# Designing a nanobody against a DUF3791 protein

The target is a DUF3791 domain-containing protein from Bacteroidales.

Target sequence: MSEDGKMAMQANKSANVIKAICELYGVSLQEAVDAYYQSDTSELIEDGVADLQCRSDKYLATIIWEEHNEGKRIY

Starting nanobody, numbered sequentially along the chain: QVQLVESGGGSVQPGESLRLSCQASGRISLIIYMAWYRQAPGKQRELVARIAYSGRTKYGDSAWGRFTISRDNTRNTVYLQMTSLNVEDTAVYYCNGFIILEDPSEGAGNYWGRGTQVTVSS

Every structure and binding effect here is predicted, not measured.

## Hydrophobic contacts of CDR1 and CDR3

Problem: Is the nanobody change L30D tolerated without loss of predicted affinity?

Solution: No, predicted affinity falls sharply. L30 rests against target L44 and V49, and the variant cannot be placed reliably. A charge probably suits this greasy patch poorly.

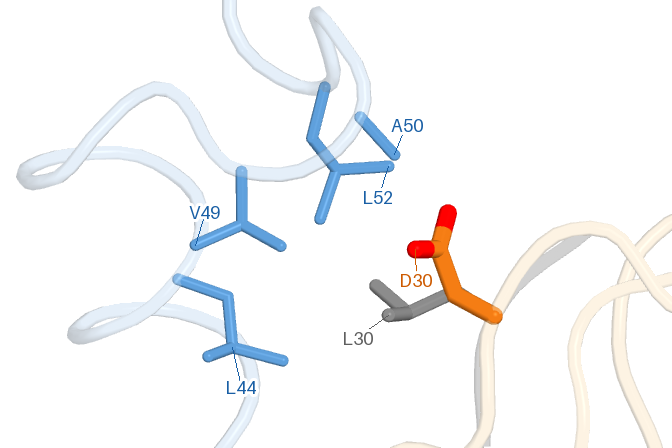
L30D overlaid on the earlier pose near target L44 and V49, with the old side chain gray, the new one orange and target residues blue. Throughout, dashed lines are the polar contacts of just the one model drawn; some don't hold up in repeat predictions, and the text doesn't count them.

Problem: With I32L, would you expect a stronger or weaker binder?

Solution: Much weaker, by prediction. I32 lies against target D40 and L44, while the leucine version finds no dependable pose. Both are hydrophobic, so shape probably matters.

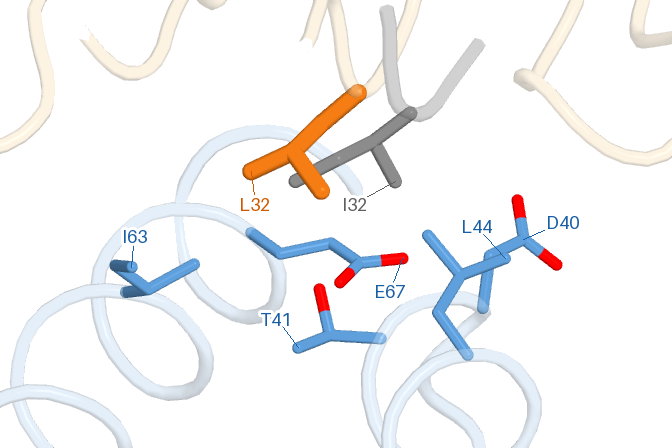
I32L beside target D40 and L44.

Problem: Does I100R weaken predicted binding?

Solution: Yes, greatly. I100 in CDR3 meets target L52 and I63, an unlikely home for a long, charged side chain, and the modelled complex becomes uncertain. The starting design remains the running best.

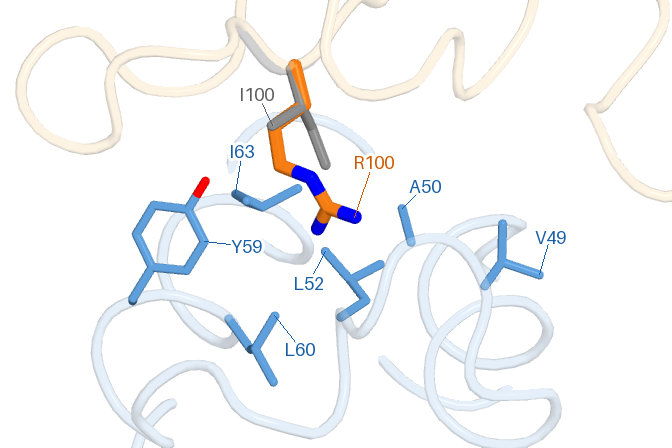
I100R overlaid on the earlier pose near target L52 and I63.

## The acidic helices and nearby loop

Problem: Is N110A tolerated without loss of predicted affinity?

Solution: Yes, and predicted affinity even improves greatly. Both side chains sit against target E70, and the binder's I32 loses touch with target L44, so contacts don't explain the gain. Alanine may simply fit more easily. N110A joins the running best.

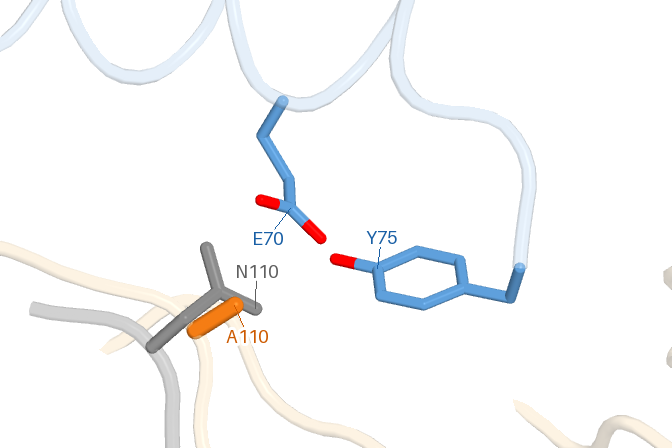
N110A beside target E70 and Y75.

Problem: Would L30V give a stronger or weaker binder in the model?

Solution: Neither; it is comparable, and the running best stands. L30, now against target V49 and L52, gives way to a valine touching A50, while binder I32 gains target T41. A smaller hydrophobe seems acceptable here.

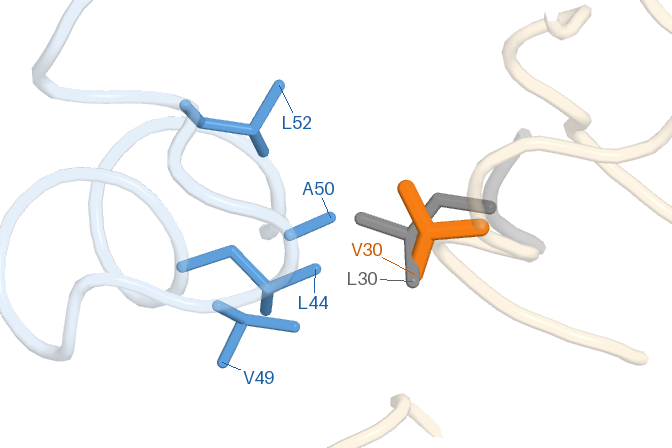
L30V near target V49, A50 and L52.

Problem: Does I32R/Y33R/F98W weaken predicted binding?

Solution: Yes, severely. The original residues meet target D40 (I32), E67 (Y33) and E66, E67 and E70 (F98). Arginines look like natural partners for these acids, yet no convincing pose emerges. No single change can be blamed.

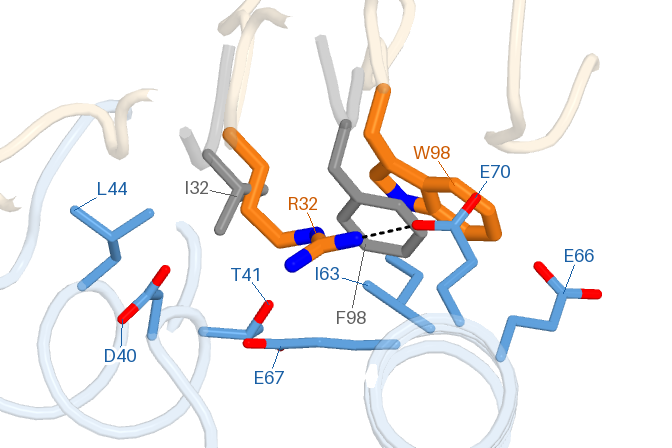
I32R and F98W near target D40, E66, E67 and E70.

## The rim at CDR2 and CDR1

Problem: Is S54Y tolerated without loss of predicted affinity?

Solution: No, predicted affinity drops. S54 only grazes target E43, whereas tyrosine lies against E43, L44 and D47 and hydrogen-bonds to D47. Elsewhere, binder I32 gains target T41 and binder L30 loses target L52. The ring may shift CDR1 enough to outweigh its new contacts.

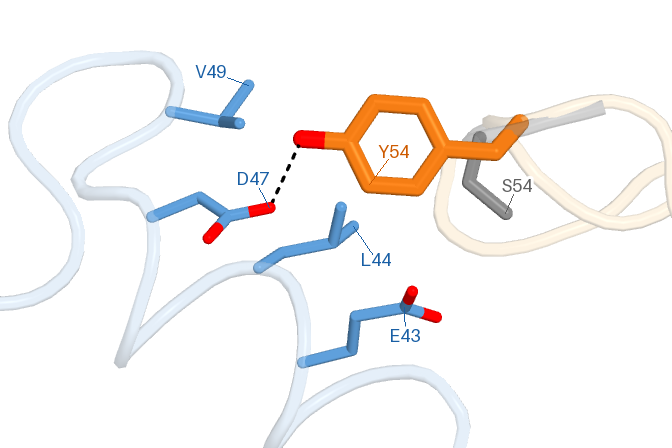
S54Y beside target E43, L44 and D47.

Problem: With S54T, would you expect a stronger or weaker binder?

Solution: Neither; the prediction is comparable. Threonine keeps a small hydroxyl side chain and meets target E43 more fully, without evident benefit. Serine stays.

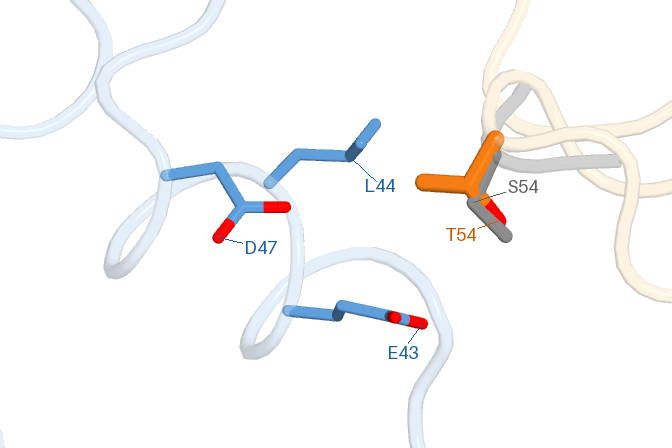
S54T beside target E43.

Problem: Does S29L weaken predicted binding?

Solution: No, it strengthens it. Serine just brushes target R55, while leucine lightly reaches A50, L52, R55 and Y59, perhaps covering some hydrophobic surface. Although binder Y33 loosens from target E67, S29L is carried forward.

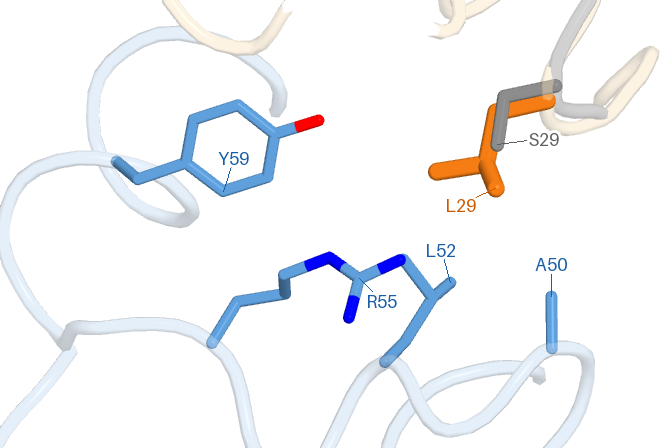
S29L near target A50, L52, R55 and Y59.

Problem: Is L30R/Y53R/S54D tolerated without loss of predicted affinity?

Solution: No, the predicted loss is large, and no trustworthy pose remains. L30 and Y53 share target L44 and V49, with L30 also reaching L52, and S54 skims target E43. Charging the hydrophobic patch and putting an acid beside an acid could both hurt.

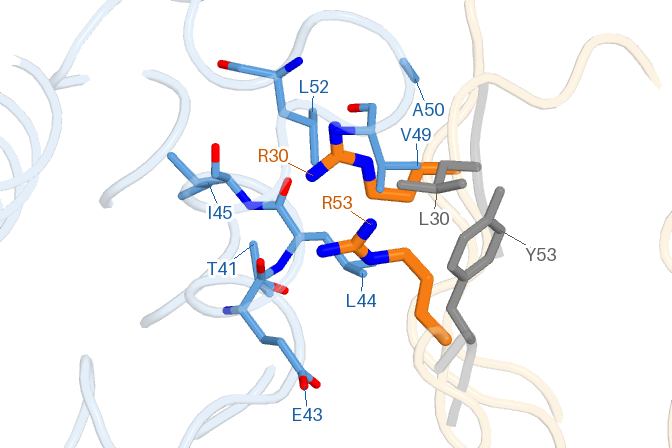
L30R and Y53R overlaid on the earlier pose near target L44, V49 and L52.

## Around target D40 and L44

Problem: Would Y33F give a stronger or weaker binder in the model?

Solution: Weaker, so tyrosine stays. Y33 has only glancing contact with target D40, E67 and E70, while phenylalanine settles against E67. These acidic surroundings may prefer a side chain with a polar group.

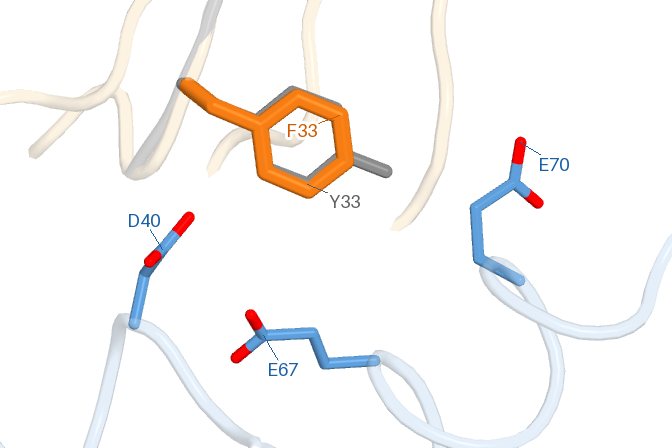
Y33F near target D40, E67 and E70.

Problem: Does L30V/I32V/A52S weaken predicted binding?

Solution: No, it strengthens it, and all three changes enter the running best. V30 keeps target L44 but gives up V49 and L52. V32 keeps target D40 and trades T41 for L44. S52 brushes target E43 as well as D40. Binder Y33 regains target E67, and binder S54 hydrogen-bonds to target E43. Smaller CDR1 side chains may let the loops settle better, though the credit can't be divided.

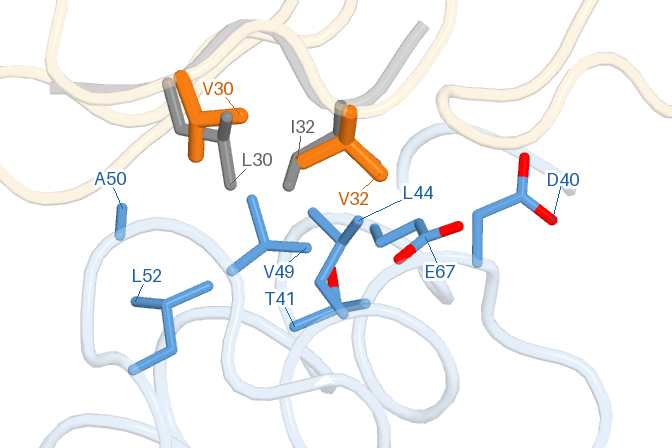
L30V and I32V near target D40, T41, L44 and V49.

Problem: Is Y33N tolerated without loss of predicted affinity?

Solution: Yes, predicted affinity is about unchanged. A hydrogen bond to target D40 replaces the ring's contact with E67, apparently an even trade. The running best keeps tyrosine.

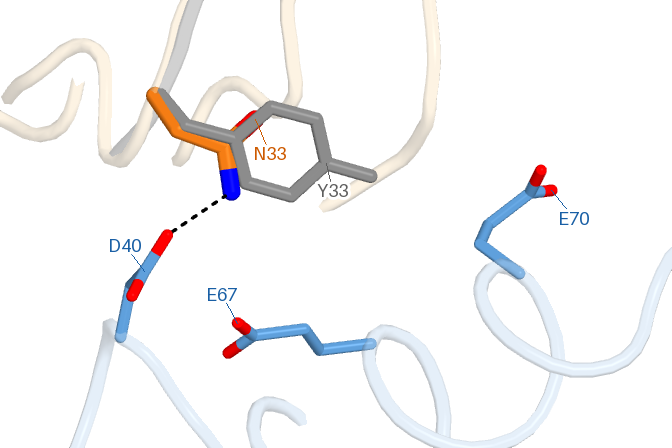
Y33N near target D40 and E67.

## CDR3 and its neighbouring loops

Problem: With L29G/G107W/A110H, would you expect a stronger or weaker binder?

Solution: Much weaker, by prediction. G29 nearly lets go of target A50, W107 meets T62 where glycine skimmed I63, and H110 leaves E70 to hydrogen-bond with E66. Binder V30 and Y33 gain contacts, but V32, S54 and F98 lose target D40, E43 and E67, respectively. Added bulk in CDR3 may displace the binder, though losing L29 could also contribute.

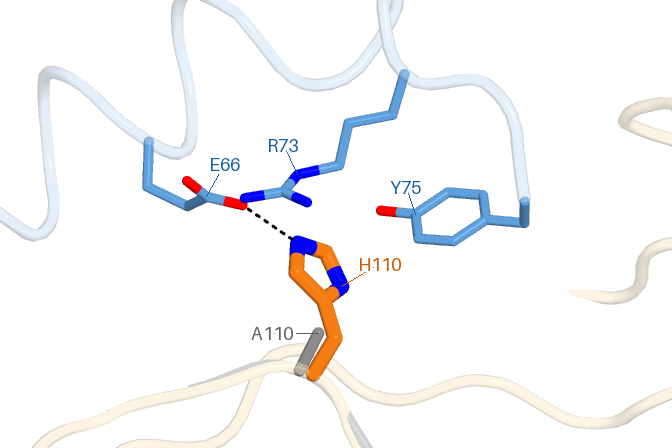
A110H near target E66, with the old binder overlaid on the new pose.

Problem: Does V32I/S52A/L101Y weaken predicted binding?

Solution: Yes, greatly. I32 keeps target D40 but loses L44, A52 loses its light touch on E43, and Y101 finds no stable partner where leucine grazed Y59. This step undoes two changes from a favorable set, but the tyrosine may share the blame.

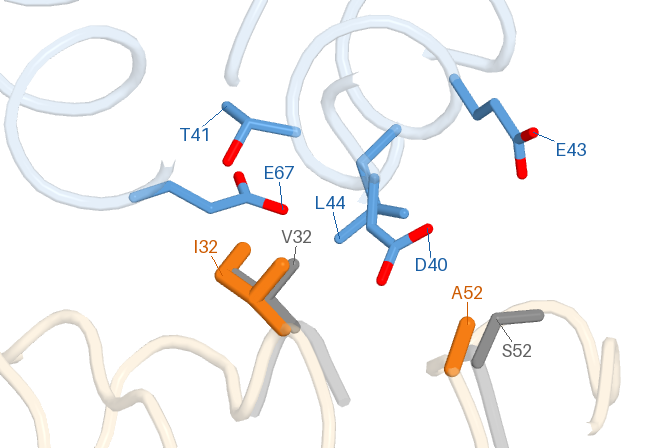
V32I and S52A near target D40, E43 and L44.

Problem: Is F98W/L101V/P104T tolerated without loss of predicted affinity?

Solution: No, predicted affinity falls steeply. W98 keeps target E66, E67 and E70, and V101 grazes target Y59 as leucine did. T104 only brushes R55 and Y59, where proline sat against Y59, and binder A110 loses target E70. The larger ring or the loss of proline's rigidity may reshape CDR3.

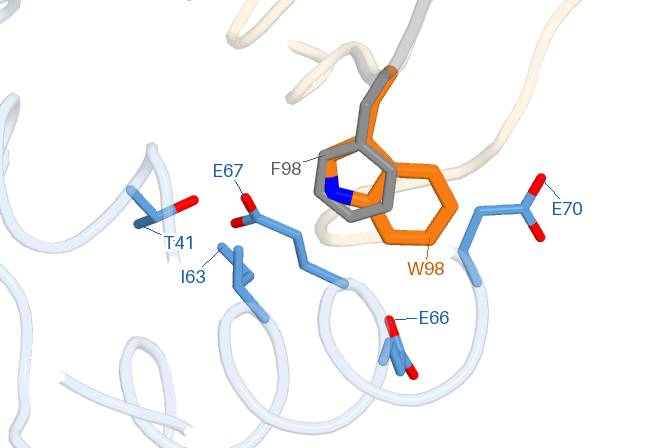
F98W beside target E66, E67 and E70.

Problem: Would L29F/Y33T/G107K give a stronger or weaker binder in the model?

Solution: Weaker, so the running best stands. F29 adds target L52 and R55 to A50, T33 swaps E67 for a hydrogen bond to D40, and K107 skims E66 instead of I63. Binder F98 also gains target I63. These contacts don't explain the decline.

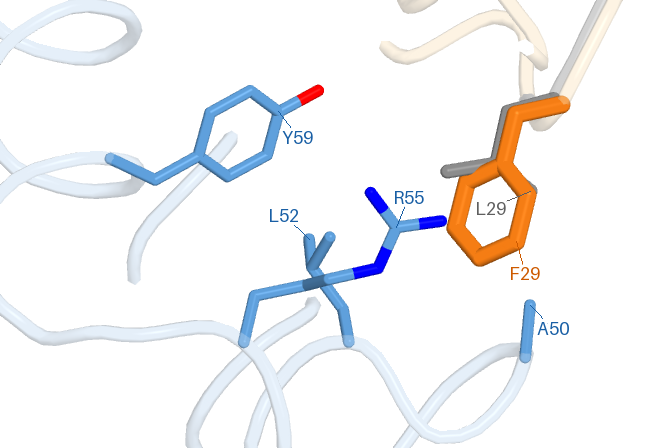
L29F near target A50, L52 and R55.

Problem: Does Y53N/F98Q/I100A weaken predicted binding?

Solution: Yes, heavily. N53 keeps target L44 but loses V49. Q98 leaves target E66, E67 and E70 for I63, hydrogen-bonding to its backbone, and A100 scarcely reaches L52, Y59 and I63. Binder L29 and L101 gain contacts, V30 trades target L44 for L52, and S54 and A110 lose their partners. Removing so much hydrophobic surface probably costs more than new hydrogen bonds return.

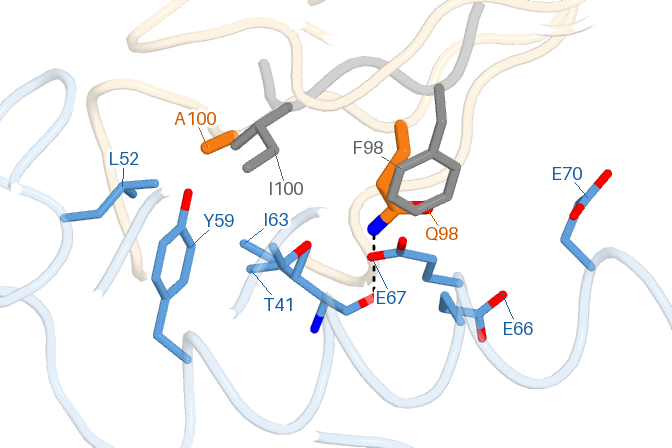
F98Q and I100A near target L52, I63, E66 and E67.

## The whole interface

The best design overall carries S29L/L30V/I32V/A52S/N110A. It has a confidently modelled interface and is predicted to bind far better than the start.

Final sequence: QVQLVESGGGSVQPGESLRLSCQASGRILVIVYMAWYRQAPGKQRELVARISYSGRTKYGDSAWGRFTISRDNTRNTVYLQMTSLNVEDTAVYYCNGFIILEDPSEGAGAYWGRGTQVTVSS

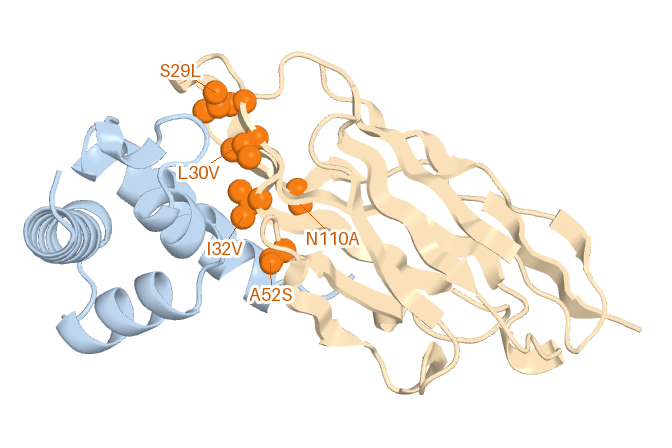
The final complex, with the target pale blue, the binder pale orange and changed side chains as orange spheres.

The predictions favor hydrophobic cover for two target patches. Binder V30, V32 and Y53 gather around target L44, with Y53 reaching V49 and L29 meeting A50. Binder I100, A108 and P104 cover target L52, I63 and Y59. Position 32 seems to want a beta-branched side chain, valine or isoleucine.

Along the acidic helices, the predictions favor alanine at binder position 110, a small hydroxyl side chain at 54, and tyrosine or asparagine at 33. F98 spans target E66, E67 and E70, and every set replacing it fares much worse. Binder R50 forms a salt bridge with target D40, and R56 with D40 and E43, while framework R45 and W112 hold target Y75, though no step tests these residues.

The predictions argue against charge at binder positions 30 and 100, leucine at 32, phenylalanine at 33 and tyrosine at 54. Sets that add bulk to CDR3 also fare poorly. On this target, the models appear to reward fit more than extra contacts.